Researcher: The target is a JAB domain-containing protein, possibly just one domain of it, and the binder is a 66-residue minibinder.

Target sequence: MSIDFRYLIPEPIYNELIDLAKEGKEENNKIVAGWLFADRKENFGIVKGYEITKDPAKAHEKPKSWMRMKKRKLFQMRKYKEEDQIDIVWQFHTHPDGKEELHDMDLQILNYLSTGVMVIITPNNIVGWYFDKRETKKPIIDKMVFEIINE

Starting binder: NPPSPATQQQMALLVFLLYPDMLQYGLTEEQAHKVVDKRPFTKEEKKELHKLVKVIAKEAKKILSQ

Predicted complex (target, then binder):
């Protein structure tokens, strides 16, 4: 990690997210996806909560209703308000197989992005992948390690 | 005939991955269609995915214009 920015996560939230991956593994490797909401400070971000999407396996049955999100949550993803905003939104999905690395599908998508973050949750840990291709000479893909805090 | 449950999960995950990237990281509808085309799905599965890409692209455009 070449950047001084720290990624903090309260232990209760960390354990809940790990449990999502463990439960998915026991449910025929079911993948869970969603968003982490974090407050941004000068040199660190601290996770305050998360929201999961509807079950991906059911999207085929009712595809439009599966993708519907409350307008307020999507507004928070696109814009911030000074007093009530969560400053950072990180997408996540689980890897029930325990692999921290980006899968082929993840890498394929990142190939089209100029910058981004993908958070991977395994049954054992949470990692993020920071990606930045805005500099043409040396594209960056760095592992983000979340520090567990007691709050 | 619907795809297997495992294939349905992969299709749904792909759509879920594409949608936030449109909202947050500037993934275009054209790029999302190219991602679908490169995945090992059947012709019928890709046709469904392309329809879903159109739906999420329209929703993303609506949200980003607010």
């Amino acid at each position: 990690m070449s950047i001084d920015f720290r990624y903090l996560i309260p232990e209760p939230i960390y354990n809940e997210l790990i449990d999502l991956a463990k439960e998915g593994k026991e449910e025929n490797n079911k993948i869970v996806a969603g968003w982490l909401f974090a407050d941004r400070k000068e040199n660190f971000g601290i996770v305050k909560g998360y929201e999961i999407t509807k079950d991906p396996a059911k999207a085929h049955e009712k595809p439009k209703s599966w993708m519907r999100m409350k307008k307020r949550k999507l507004f928070q993803m696109r814009k911030y308000k000074e007093e009530d905003q969560i400053d950072i939104v990180w997408q996540f999905h689980t890897h029930p197989d325990g692999k921290e690395e980006l899968h082929d599908m993840d890498l394929q998508i990142l190939n089209y992005l100029s910058t981004g973050v993908m958070v991977i949750i395994t049954p054992n840990n949470i990692v993020g992948w920071y990606f930045d291709k805005r500099e043409t000479k040396k594209p960056i893909i760095d592992k983000m390690v979340f520090e567990i805090i007691n709050e | 005939n619907p795809p297997s449950p495992a294939t349905q999960q992969q299709m749904a995950l792909l759509v879920f991955l594409l949608y936030p990237d449109m909202l947050q990281y500037g993934l275009t509808e054209e790029q999302a269609h190219k991602v679908v085309d490169k995945r090992p799905f059947t012709k019928e599965e890709k046709k469904e995915l392309h329809k879903l890409v159109k739906v999420i692209a329209k929703e993303a455009k609506k949200i980003l214009s607010q």

How does the design sit?

Modeller: All structures and outcomes here are computed predictions, and none is measured. The binder's first helix lays Leu13, Phe16 and Leu17 across a target surface that includes Ile31, Trp35, His93, Met105 and Ile109, while its Asp21 hydrogen-bonds to target Gln91. The second helix meets target Tyr112, and the third rests against target Pro63, Met67 and Leu74. This design is the first template, meaning the best so far, against which each mutant is judged.

Researcher: What does p.Ile56Ala do in the binder's third helix?

Modeller: The modelled interface deteriorates sharply. Ile56 lies against target Met67, and with alanine no reliable binding position emerges. The lost bulk may matter to that contact or to the binder's own packing.

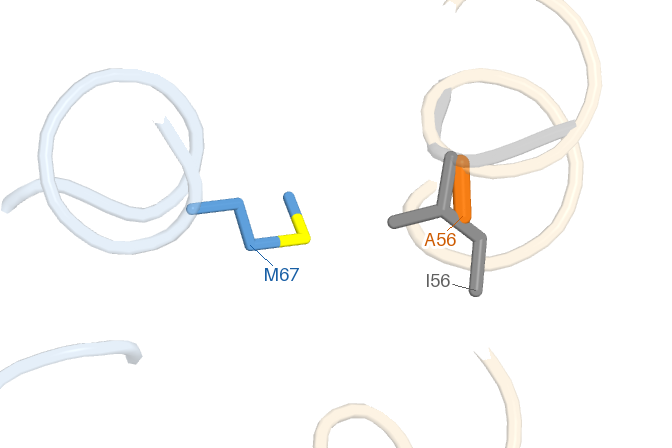
Binder change p.Ile56Ala by target Met67, with the old side chain gray, the new one orange and target residues blue. Here and below, any dashes link polar atoms that lie close in one sampled model; the text follows the consensus of the predictions, so the two can differ.

Researcher: How about p.Gln10Ile, p.Ala12Asp and p.Leu13Gln in the first helix?

Modeller: The predicted loss is large, with no dependable pose. In the template, Gln10 only grazes the target, Ala12 touches target Pro56, and Leu13 nestles among target Ile31, His93 and Met105. Polar groups probably suit this largely nonpolar patch poorly, though the changes cannot be separated.

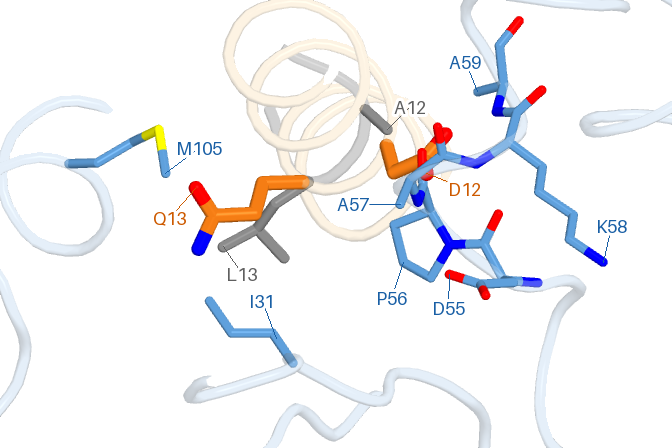
Changes p.Leu13Gln and p.Ala12Asp near target Ile31, Pro56 and Met105.

Researcher: And p.Gln9Thr with p.Leu14Gly, in the same helix?

Modeller: This mutant is predicted to bind far worse, and its placement is uncertain. Gln9 hydrogen-bonds to the target backbone at Asn29 and Ile31, which shorter threonine may not reach. Glycine removes Leu14's contact with target Met105 and tends to destabilize helices.

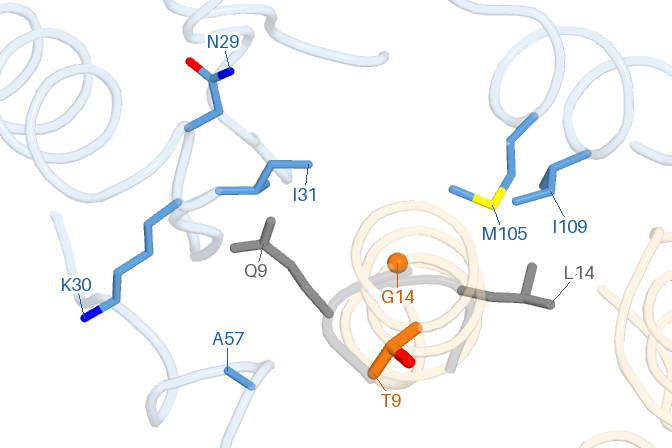
Changes p.Gln9Thr and p.Leu14Gly near target Asn29, Ile31 and Met105.

Researcher: What if p.Leu14Gly comes with p.Phe16Tyr and p.Ile63Val?

Modeller: The predicted effect is strongly negative, and no convincing complex forms. Besides the glycine, it adds a hydroxyl where Phe16 fits against target Ala33, Gly34 and Trp35, and trims third-helix Ile63, which touches target Leu74. Any of these could contribute.

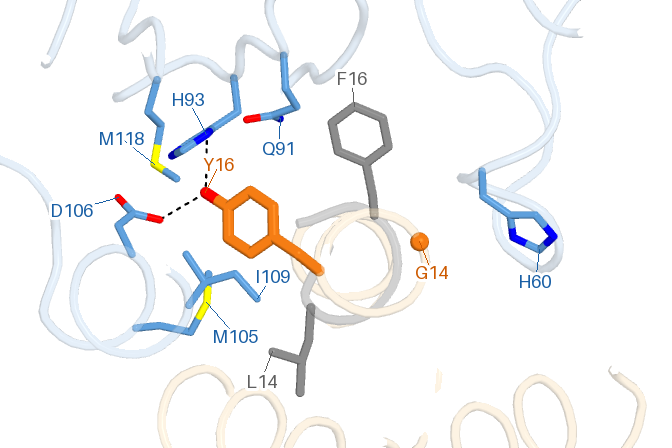
Changes p.Phe16Tyr and p.Leu14Gly with target His60, His93 and Met105.

Researcher: What about p.Phe16Leu, p.Tyr25Glu and p.Arg39Gly?

Modeller: That is expected to be a much weaker binder, without a trustworthy pose. It loses the Phe16 ring and that of first-helix Tyr25, which covers target Leu113 and Gly116 and hydrogen-bonds to the Val117 backbone. The binder's loop residue Arg39, bonded to target Gln108, goes too.

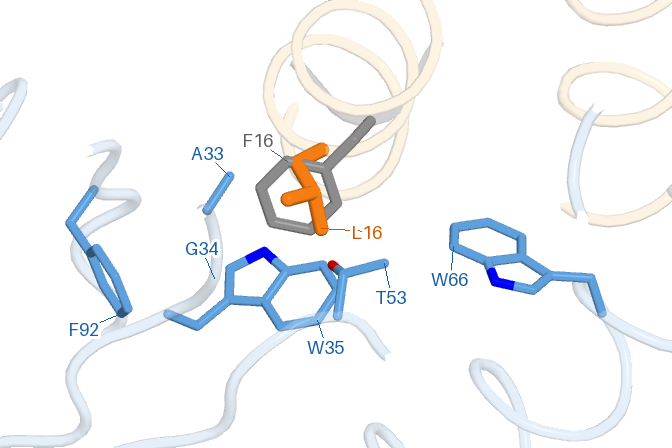
Change p.Phe16Leu near target Ala33, Gly34 and Trp35.

Researcher: What does p.Asp21Asn do in the first helix?

Modeller: The modelled interface improves, and this mutant becomes the template. Asparagine keeps the hydrogen bond to target Gln91 and the contact with Leu113, and also touches Ile109. A neutral amide is probably easier than a charge to bury beside those nonpolar residues. Binder Gln24 gains a bond to the target's Val89 backbone, while contacts of binder Gln8, Val15 and Val55 fade.

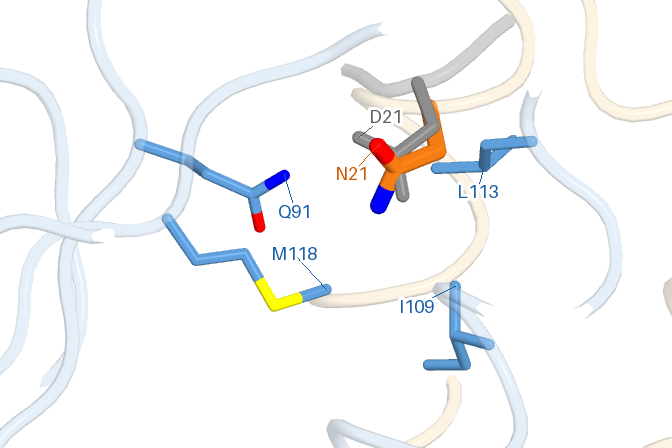
Change p.Asp21Asn with target Gln91, Ile109 and Leu113.

Researcher: How do p.Leu13Lys, p.Asn21Asp and p.Glu59Arg fare?

Modeller: They bring a large predicted loss, and the binder finds no settled position. Lysine puts a charge where Leu13 meets target Ile31 and Met105, and aspartate undoes the previous gain. In the third helix, arginine reverses the charge of Glu59, which pairs with target Lys64.

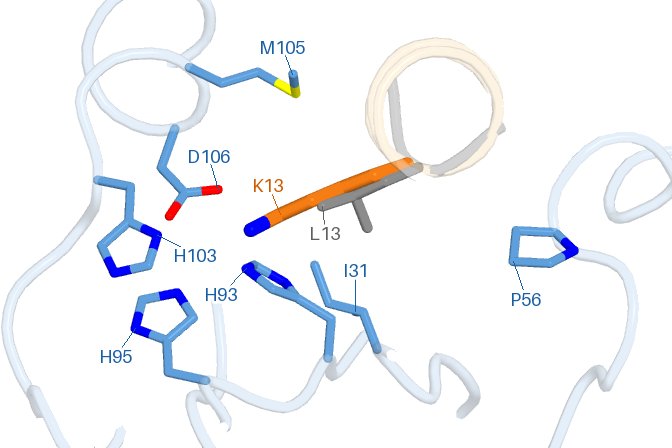
Change p.Leu13Lys near target Ile31, His93 and Met105.

Researcher: And p.Leu13Thr with p.Leu17Thr?

Modeller: The mutant is predicted to bind much worse. The threonines still touch target Met105, with position 13 keeping target Ile31 and position 17 keeping Ile109, but neither reaches His93 as the leucines do. Threonine probably underfills this site, and it is also less suited to helices.

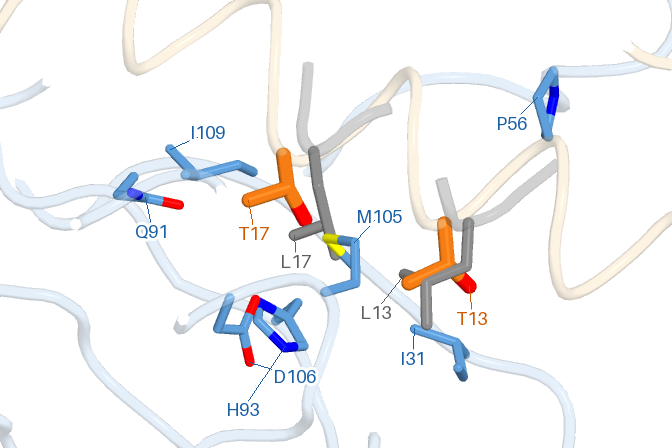
Changes p.Leu17Thr and p.Leu13Thr with target Ile31, His93, Met105 and Ile109.

Researcher: What comes of p.Gln24Leu in the first helix and p.Val55Lys in the third?

Modeller: The predicted effect is positive, so both enter the template. Position 24 trades its contact with target Trp66 and its backbone bond to Val89 for nonpolar contacts with Trp35 and Val89. Lys55 lies against target His60, which valine only brushes. Either closer fit could explain the gain.

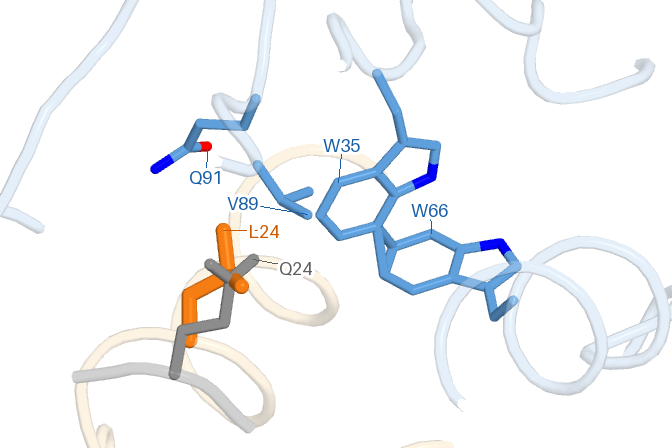
Change p.Gln24Leu with target Trp35, Trp66 and Val89.

Researcher: What about p.Ala12Ser, p.Leu24His and p.Lys55His?

Modeller: The modelled interface deteriorates substantially. Ser12 keeps alanine's contact with target Pro56, but His24 leaves target Val89 and scarcely reaches Trp35, and His55 meets target Met67 instead of His60. Binder Tyr25 also loses its hold on target Val117, so the end of the first helix may be less well seated.

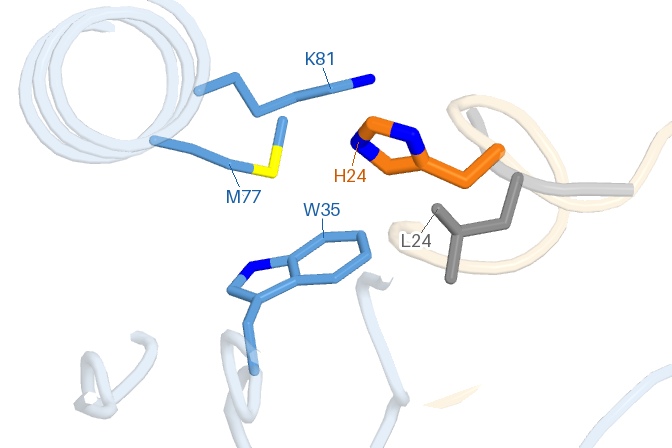
Change p.Leu24His with target Trp35, Met77 and Lys81.

Researcher: How does p.Ile56Ala behave on this template?

Modeller: It is expected to be a weaker binder. Neither isoleucine nor alanine makes a lasting target contact here, so the contacts don't explain it. Since alanine is unfavorable on both templates, Ile56 may help support the binder's own fold.

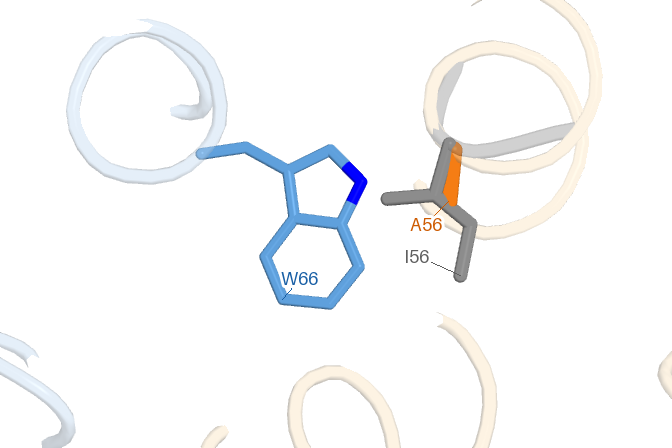
Change p.Ile56Ala with target Trp66.

Researcher: And p.Leu52Lys, also in the third helix?

Modeller: The predicted loss is large. Leu52 has no consistent target contact in this template, and lysine only skims target Ala59 and His60. The binder shifts, however, and its Pro20, Asn21 and Leu23 lose contacts with target Gln91, Leu113 and Trp35 respectively. The effect on this template is probably indirect, through how the helices sit.

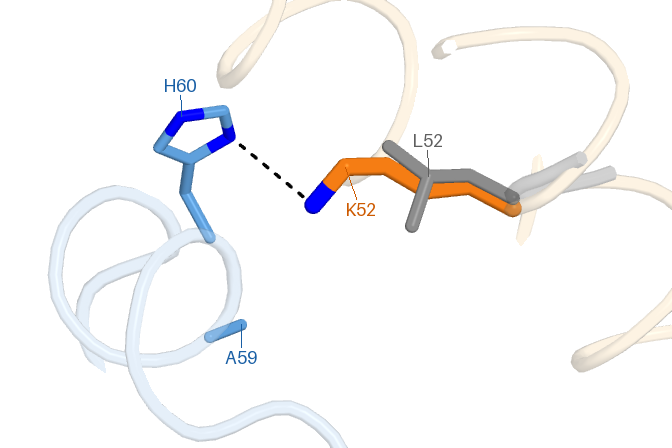
Change p.Leu52Lys near target Ala59 and His60.

Researcher: What do p.Gln9Tyr, p.Leu23Arg and p.Lys34Val do?

Modeller: Binding is predicted to be far worse, with no credible pose. Gln9 gives up the amide that bonds to the target's Asn29 backbone, and first-helix Leu23, against target Trp35 and Trp66, becomes charged. Second-helix Lys34 loses the long chain that lies along target Tyr112. Their individual shares are unknown.

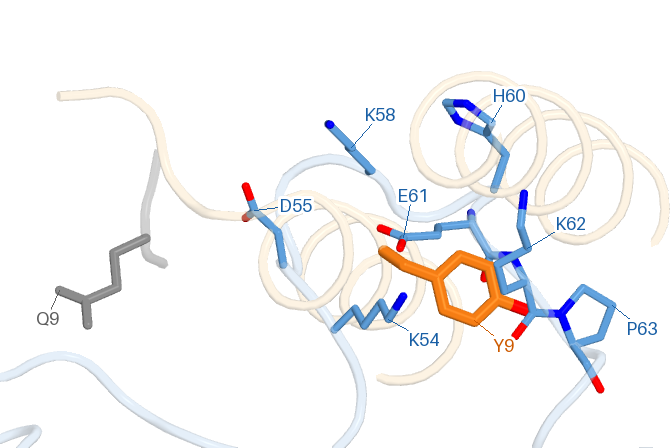
Change p.Gln9Tyr with target Lys54, Asp55 and His60.

Researcher: What about p.Gly26Tyr, in the loop after the first helix?

Modeller: Its predicted effect is heavily negative, leaving the docking uncertain. Gly26 makes no steady contact with the target, so no lost contact accounts for this. Glycine can adopt backbone angles that tyrosine resists, and the turn may depend on that.

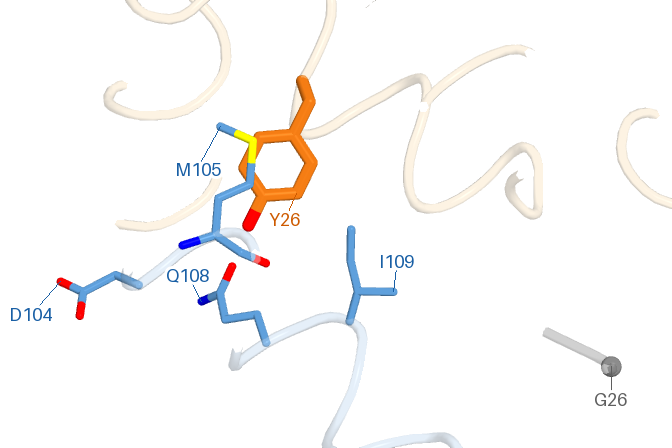
Change p.Gly26Tyr with target Asp104, Met105, Gln108 and Ile109.

Researcher: And p.Leu14Arg with p.Leu17Phe?

Modeller: A much weaker binder is expected, and it cannot be placed reliably. Both leucines touch target Met105, and Leu17 also fits against target His93 and Ile109. Arginine brings charge to that patch, while a rigid ring may crowd it.

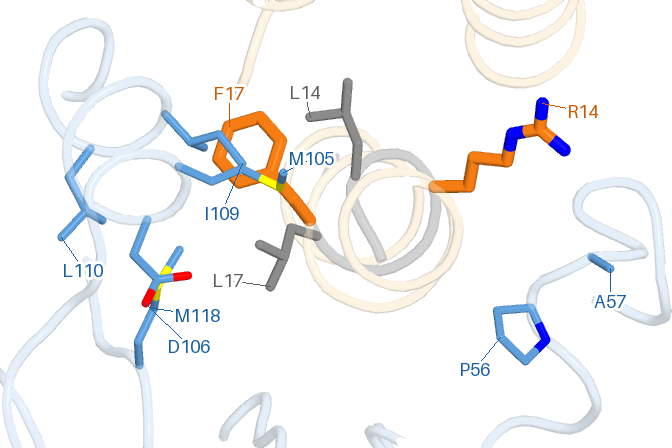
Changes p.Leu17Phe and p.Leu14Arg near target Met105, Asp106 and Ile109.

Researcher: How about p.Leu17Val, p.Tyr25Asp and p.Lys38Gln?

Modeller: The modelled interface deteriorates greatly, and the binder moves. Val17 no longer reaches target Met105. Asp25 bonds to target Gln91 and still touches Leu113, but loses Gly116 and Val117. Second-helix Gln38 preserves lysine's hydrogen bond to target Tyr112, so the smaller side chains at 17 and 25 are the likelier causes.

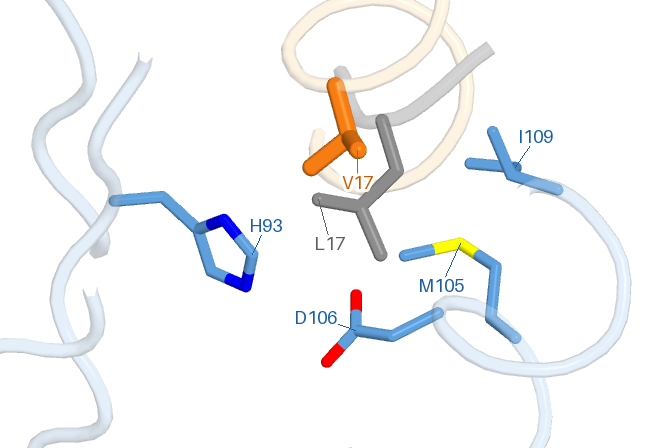
Change p.Leu17Val with target His93, Met105 and Ile109.

Researcher: What happens with p.Pro20Ala, p.Leu24Gln and p.Leu52Lys together?

Modeller: The mutant is predicted to bind better, and all three changes join the template. Ala20 keeps proline's contacts with target Trp35 and Gln91 and may relax the first helix. Gln24 touches target Trp35 and hydrogen-bonds to Gln91 and the Val89 backbone. Lys52 merely grazes target Ala57. That change is unfavorable alone, so its partners may compensate for it or alter its surroundings, but neither is isolated.

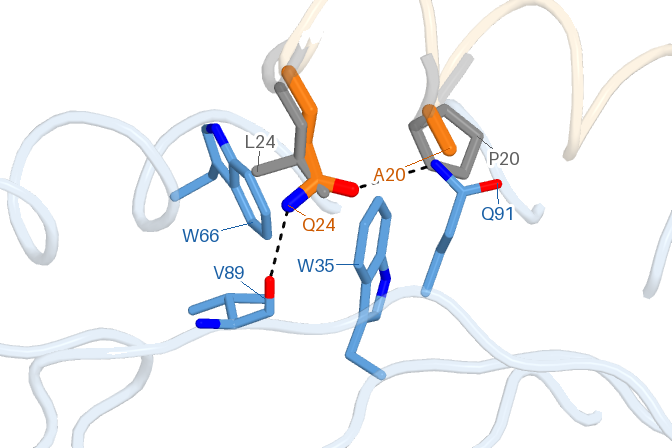
Changes p.Leu24Gln and p.Pro20Ala with target Trp35, Val89 and Gln91.

Researcher: What about p.Leu17His with p.Lys38Arg?

Modeller: The predicted effect is strongly negative. His17 hydrogen-bonds to target Gln91 and His93 but abandons Met105 and Ile109, and binder Gln24 loses its own bond to Gln91. Arg38 bonds to target Tyr112, which lysine hardly contacts in this template. The new hydrogen bonds apparently fail to repay what is lost.

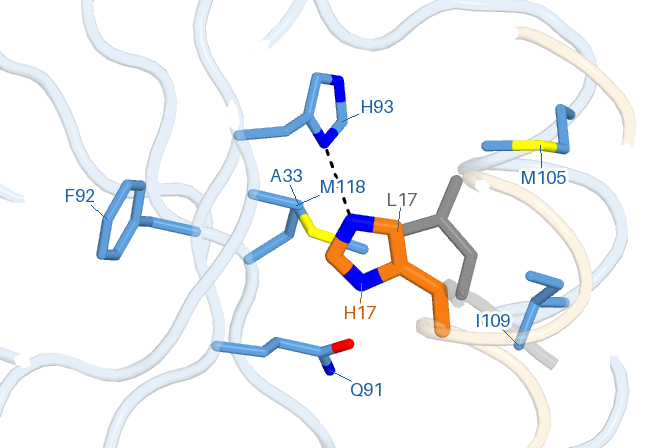
Change p.Leu17His with target Gln91, His93, Met105 and Ile109.

Researcher: And p.Phe16Arg with p.Gln31Asn?

Modeller: This is a large predicted loss, with no well-defined pose. Arginine puts a flexible, charged chain where Phe16 rests on target Ala33, Gly34 and Trp35, probably a poor match. Shortening second-helix Gln31 may also weaken its contact with target Tyr112.

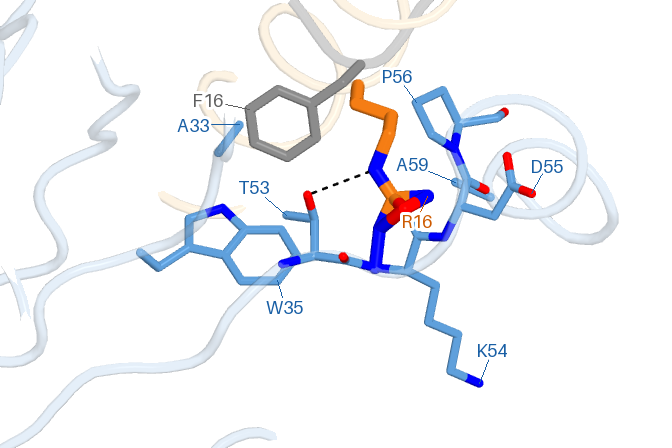
Change p.Phe16Arg near target Ala33, Trp35 and Thr53.

Researcher: Which design comes out best overall?

Modeller: The one carrying p.Pro20Ala, p.Asp21Asn, p.Leu52Lys and p.Val55Lys, with glutamine restored at 24. It is predicted to bind far better than the starting design, and its modelled interface is confident.

Final binder: NPPSPATQQQMALLVFLLYANMLQYGLTEEQAHKVVDKRPFTKEEKKELHKKVKKIAKEAKKILSQ

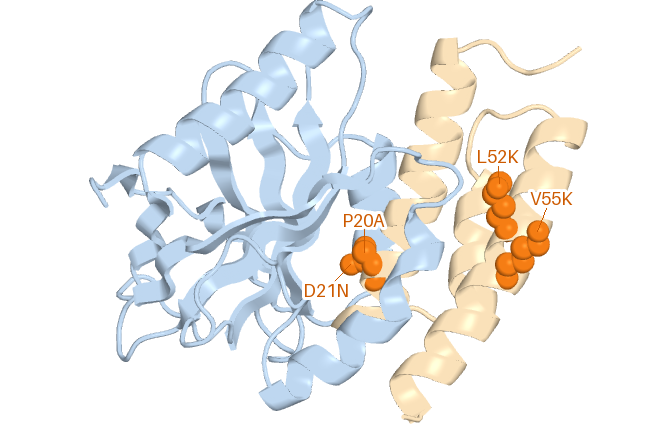
The final complex, with the target pale blue, the binder pale orange and side chains that differ from the start as orange spheres.

Researcher: What does this target want from a binder?

Modeller: The predictions favor a first helix with leucines at 13, 14 and 17 around target Met105, and phenylalanine at 16 against target Ala33, Gly34 and Trp35. Beside that nonpolar core they favor neutral hydrogen-bonding groups: binder Asn21 and Gln24 toward target Gln91, and binder Gln9 and Tyr25 toward exposed target backbone. A small Ala20 fits near target Trp35. Further out, the second helix covers target Tyr112, and binder Arg39 forms a salt bridge with target Asp104.

The predictions disfavor charged, polar or differently sized replacements in the core, even ones that add hydrogen bonds, though that evidence comes from combined changes. Single changes support asparagine over aspartate at 21, and keeping binder Gly26 and Ile56 even where they make no steady target contact. Binder Lys52 is favored only in combination and should not be copied on its own.